# Reshaping a minibinder for a glutathione S-transferase family protein

The target, a glutathione S-transferase family protein from Camelimonas abortus: MSMILYDFPLSANCWRVRLVLSVYGAAYERRTVDLTRGAHLSREYRAVNPLGQTPALVADGEVIRDSHVICLYLGERFGAPYWPADPQLRRAIAAWMFFDASDLHGGVGLARNHYLFGVGADGDGPRARGERALGAMERTLRAQPWLCGENPTLADLACYPFAALMDRVPCRGVVGFHSHR

The starting design, a 75-residue minibinder: MTIEEEPGLYVAMFAIALKESGGKLSRHEVFEKGEEIVRNKSDEELKKLLKKEFPDATEEELEKAVKKLRESFSN

The site is largely helical. The binder's first helix lies across the target's W15, L19, S22, V23 and Y160, while its second helix and the preceding loop meet the target's L141, P145 and W146. All structures and binding effects here come from computer prediction, not measurement.

Each mutant is built from and compared with the incumbent, the best design so far. Replacements are always in the binder.

## 1. L18V

L18, in the first helix, rests against the target's Y82, W146 and P152. What happens when it shortens to valine?

Predicted affinity decreases, and L18 stays. The binder shifts, with valine touching the target's V23 and Y82 but neither W146 nor P152. Valine probably lacks the reach to fill this hydrophobic space.

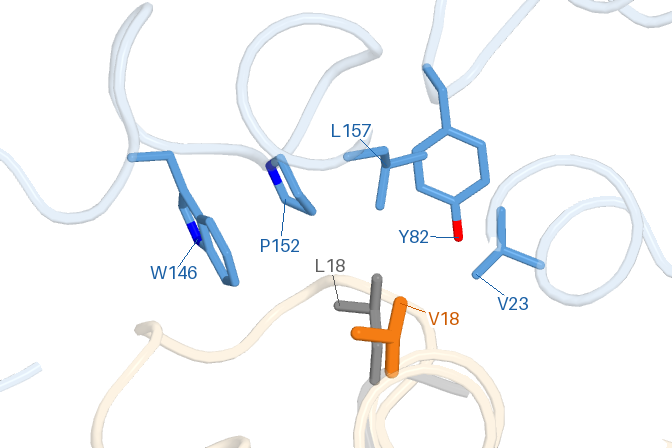
L18V beside the target's V23, Y82, W146 and P152, with the old side chain gray, the new one orange and target residues blue. Only one of the repeated predictions is pictured each time, with dashes for its possible hydrogen bonds; the text counts only contacts that most of the models share.

## 2. P7G

P7, early in the first helix, leans on the target's W15 and L165. How does the design fare with glycine there?

Predicted affinity increases, making this mutant the incumbent. Glycine only grazes those residues, but the binder moves: its Y10 meets the target's R168, while its L18 leaves the target's P152. Removing the rigid proline ring may let the helix settle more favorably.

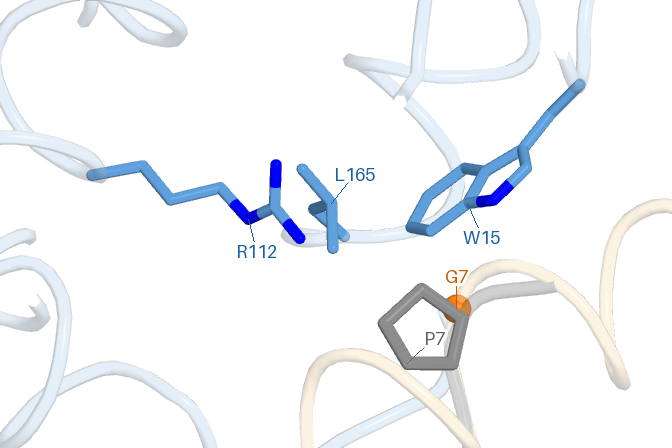
P7G near the target's W15, R112 and L165.

## 3. E6Q/A15G

In the first helix, E6 brushes the target's V169, and A15 lightly touches its L19, S22 and V23. What comes of removing a charge and a methyl group?

The pair decreases predicted affinity and is dropped. Q6 finds no lasting partner, and G15 only skims the target's L19 and V23. Glycine may weaken the middle of the helix, but the two effects cannot be separated.

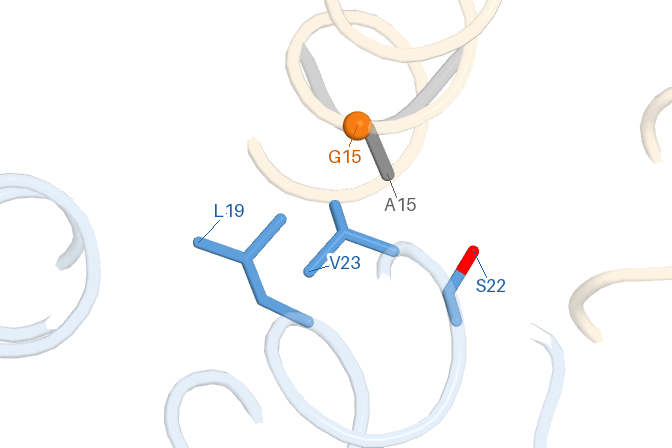
A15G facing the target's L19, S22 and V23.

## 4. K19L

K19, in the first helix, hydrogen-bonds to the side chain and backbone of the target's S22 and lies against V23. What does leucine do in its place?

Predicted affinity decreases sharply, so K19 remains. Leucine keeps only the V23 contact, the binder shifts, and its D56 loses a salt bridge to the target's R30. Lysine's amino group, which leucine cannot imitate, seems to hold this edge in position.

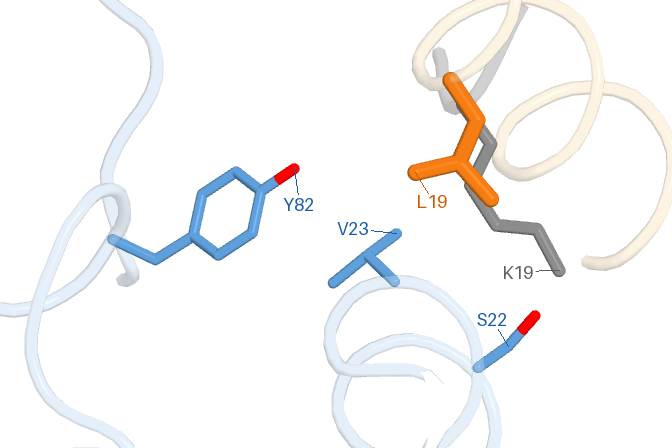
K19L beside the target's S22, V23 and Y82.

## 5. R27Y

R27, in the second helix, lies against the target's L141 and W146 and makes a backbone-to-backbone hydrogen bond with P145. How does tyrosine compare?

With tyrosine, predicted affinity increases, and the mutant takes over as incumbent. Y27 keeps those contacts and adds the target's Y160, although the binder's F14 loses the target's L19. An aromatic ring probably suits this largely nonpolar patch better than a flexible, charged chain.

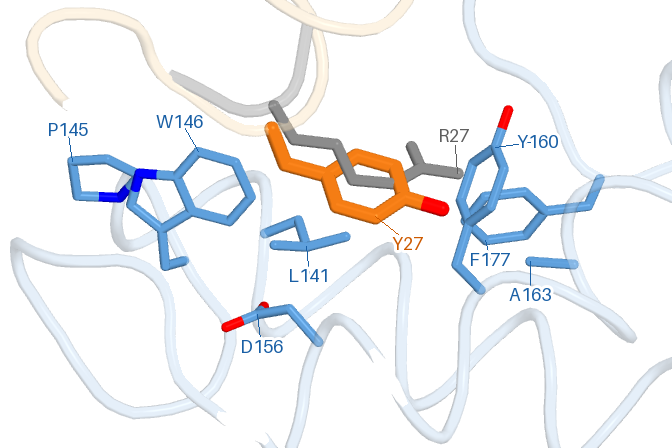
R27Y among the target's L141, P145, W146 and Y160.

## 6. Y27F/E29G

Y27 sits against the target's L141, W146 and Y160, while E29, in the same helix, has no consistent partner. What follows when they become phenylalanine and glycine?

Predicted affinity is essentially unchanged, and the incumbent stands. F27 keeps tyrosine's contacts and adds the target's M137, D156 and F177, while G29 stays uninvolved. The binder's L18 and H28 gain contacts, but its F14 loses the target's W146. The hydroxyl looks dispensable, unless the replacements offset each other.

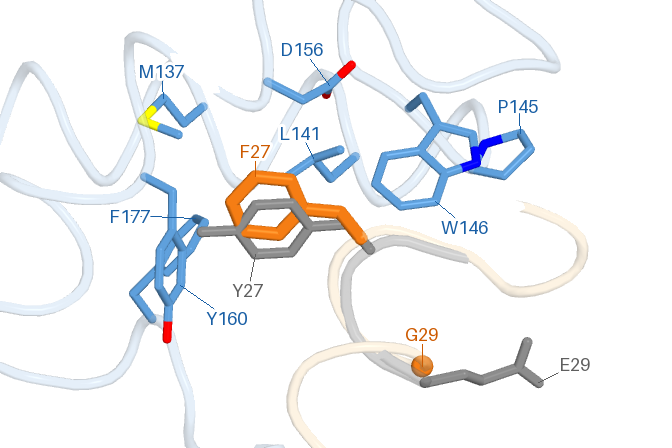
Y27F/E29G, with the target's M137, L141, W146, Y160 and F177.

## 7. E5I

E5, in the opening loop, touches the target's L10 and W15 and forms a salt bridge with R112. What is the effect of isoleucine here?

There is a decrease in predicted affinity, so E5 is retained. Isoleucine merely brushes the target's L10, and the binder's E53 loses its hydrogen bond to the target's S22. New contacts elsewhere, including backbone hydrogen bonds to the target's Y160 and R30, apparently cannot make up for the missing salt bridge and packing.

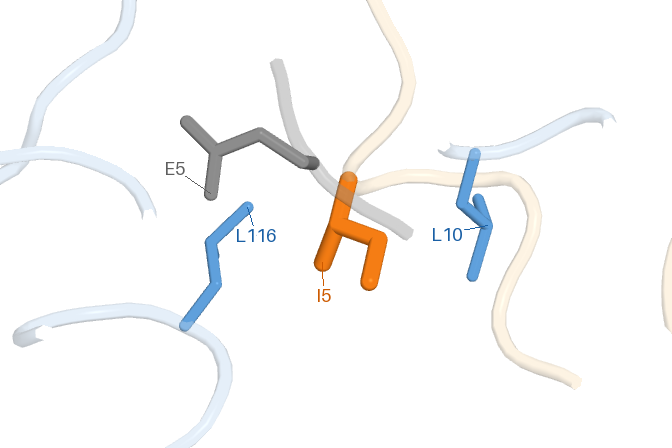
E5I near the target's L10 and L116, with the old binder overlaid on the new pose.

## 8. L18K

L18 now contacts the target's Y82 and W146. How does the longer, charged lysine fare between them?

Predicted affinity decreases steeply, and the mutant is discarded. No reliable bound arrangement emerges, so its contacts cannot be read. Burying a charge in this hydrophobic space is a plausible cause. Together with the valine result, this suggests a need for both reach and nonpolar character.

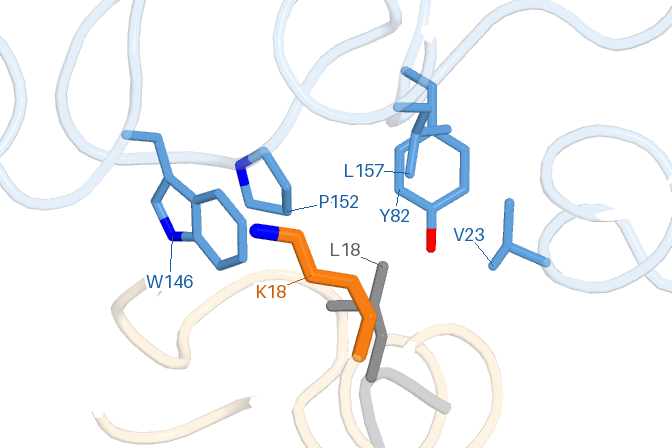
L18K overlaid on the incumbent's pose, by the target's V23, Y82, W146 and P152.

## 9. Y10E/E36D

Y10, in the first helix, rests on the target's R168, and E36, in the second, has no regular target contact. What do glutamate and aspartate bring?

Predicted affinity holds about level, and neither replacement is kept. E10 touches the target's A164 but sits near the like charge of its D167, while D36 remains unengaged. The tyrosine ring seems to be inessential in this design.

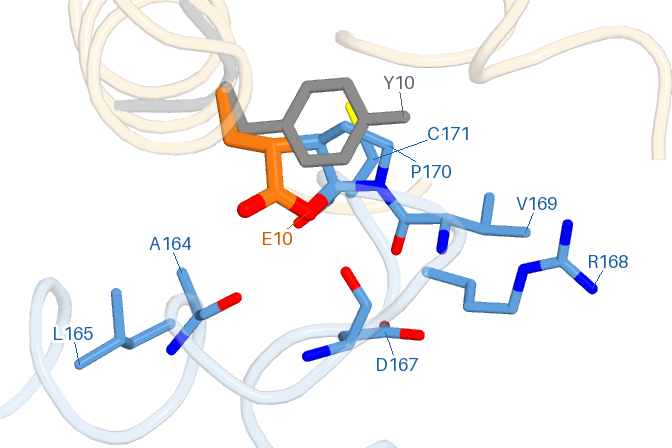
Y10E near the target's A164, D167 and R168.

## 10. E5Y/F14R

E5 pairs with the target's R112 beside L10 and W15, and F14, in the first helix, meets its W146 and Y160. What happens with tyrosine and arginine in their places?

A large decrease in predicted affinity leaves the incumbent in place. The binder cannot be positioned with any certainty. Losing the acid or pushing a charge among aromatic rings could each be responsible.

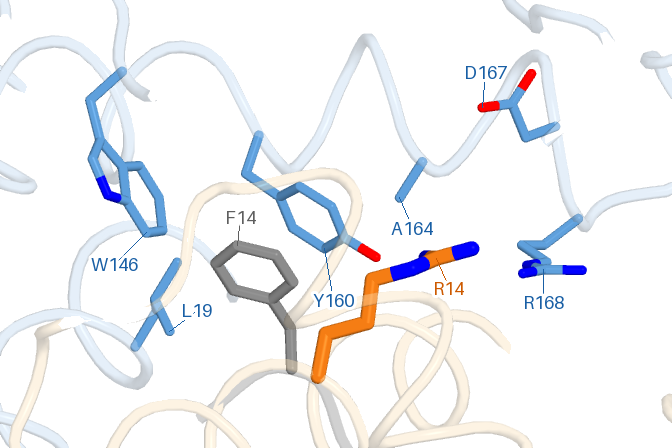
F14R overlaid on the incumbent's pose, near the target's L19, W146 and Y160.

## 11. F54Y

F54, in a loop after the third helix, makes glancing contact with the target's R18. What does an added hydroxyl do?

Predicted affinity hardly moves, and F54 stays. Tyrosine grazes the same arginine, so the hydroxyl apparently finds nothing useful to do.

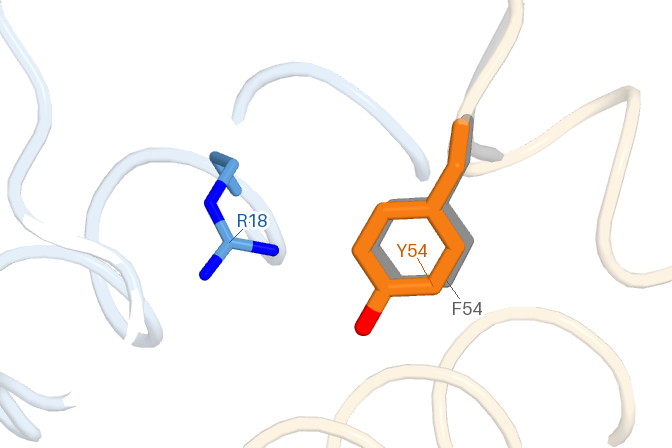
F54Y beside the target's R18.

## 12. E5D/F31A

E5 still contacts the target's L10, W15 and R112, while F31, in the second helix, now only skims its Y160 and R168. What results from shrinking both?

Together they increase predicted affinity, and both pass into the new incumbent. D5 preserves the packing and salt bridge, and A31 sits against the target's Y160 and R168. The binder's E6 and Y10 gain the target's V169, and its F14 regains the target's L19. Smaller side chains may allow a closer approach, though neither replacement can be credited alone.

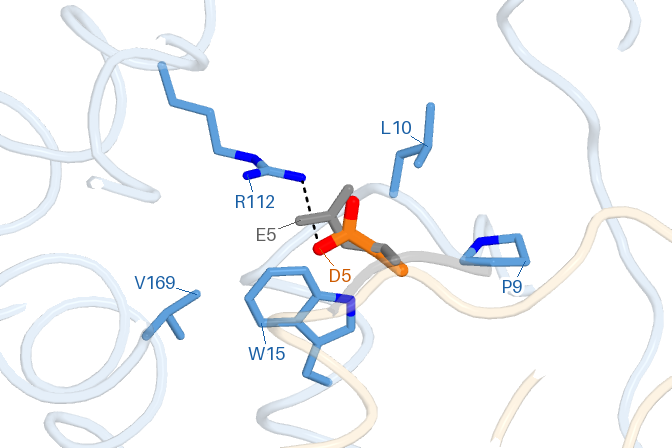
E5D with the target's L10, W15 and R112.

## 13. F14L/Y27L

F14 touches the target's L19, W146 and Y160. Y27 touches its L141, W146, D156 and Y160. How does leucine serve at both positions?

Predicted affinity decreases, and both rings are kept. L14 misses the target's W146, while L27 trades D156 for F177 and retains the backbone bond to P145. The binder also loses its contacts with the target's V169 and the hydrogen bond from its H28 to the target's E138. Flat rings may fit this surface better, although the loss could stem from either position.

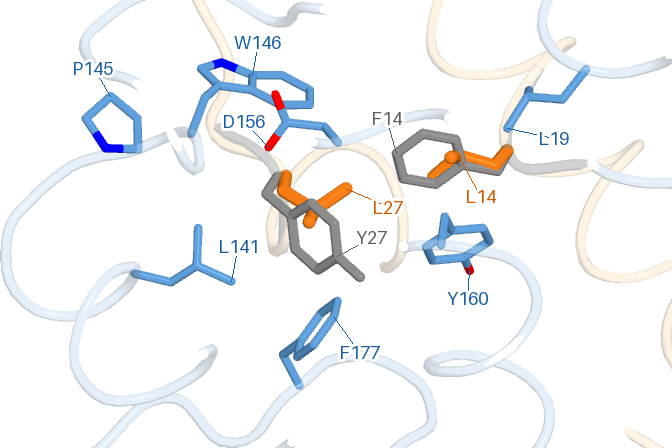
F14L/Y27L among the target's L19, L141, W146 and Y160.

## 14. G8L/A31F

G8, in the first helix, just reaches the target's W15, and A31 lies against its Y160 and R168. What comes of enlarging both?

The result is a decrease in predicted affinity, so the incumbent continues. L8 presses against the target's W15, but F31 keeps only Y160. Among other changes, the binder's E4 loses a salt bridge to the target's R18, and its F14 and H28 lose packing. Bulk at either position may prop the binder away from the surface.

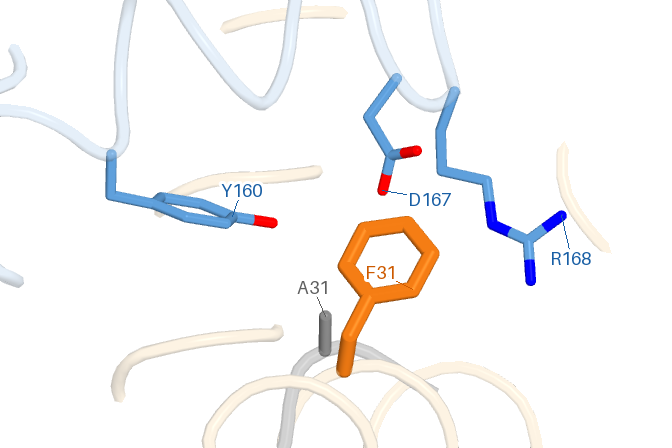
A31F near the target's Y160, D167 and R168.

## 15. E6Q/F54R

E6 now rests against the target's V169, and F54 lightly touches its R18 and R30. How do glutamine and arginine compare?

Predicted affinity decreases, and the mutant is set aside. Q6 only brushes the target's V169 and P170, R54 meets its P9 and L10, and the binder's L18 loses the target's V23. Adding positive charge near the target's arginines may be unfavorable. Both mutants containing E6Q lose ground, but neither isolates it.

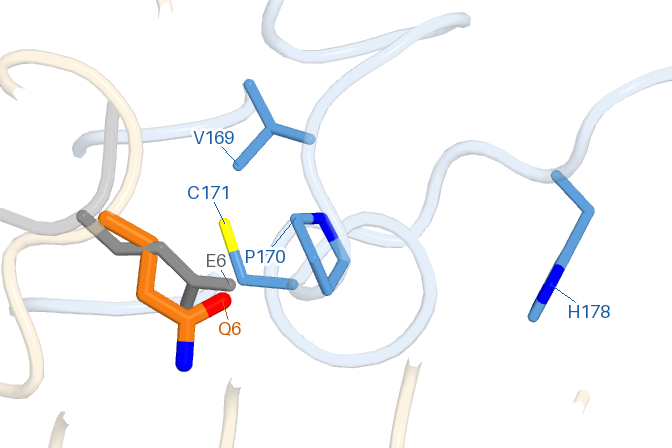
E6Q near the target's V169 and P170.

## What the predictions favor

The best design comes from mutant 12 and carries E5D/P7G/R27Y/F31A. Its predicted affinity is far higher than that of the start, and its interface is modelled with confidence.

Its sequence: MTIEDEGGLYVAMFAIALKESGGKLSYHEVAEKGEEIVRNKSDEELKKLLKKEFPDATEEELEKAVKKLRESFSN

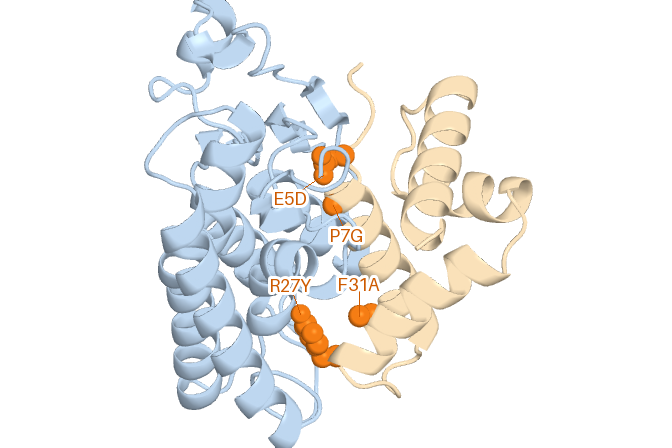
The final complex, with the target pale blue, the binder pale orange and side chains that differ from the start as orange spheres.

The predictions favor a nonpolar core against the target's L19, Y82, L141, W146 and Y160. The binder supplies it with leucine at 18, an aromatic ring at 27 and, on less direct evidence, phenylalanine at 14. Its V11 also lies in this core but is untested.

Around the core, the target appears to want an acid at binder position 5 for its R112 and lysine at binder position 19 for its S22. Glycine is preferred to proline at 7, and small residues at 8 and 31 may help, though these are only changed in pairs. Binder position 10 appears tolerant, and 54 accepts either phenylalanine or tyrosine.

The changes to avoid are shortening or charging the binder's L18, swapping its polar anchors at 5 and 19 for hydrophobic residues and, more tentatively, removing its aromatic rings at 14 and 27 or adding bulk where the helices lie close to the target.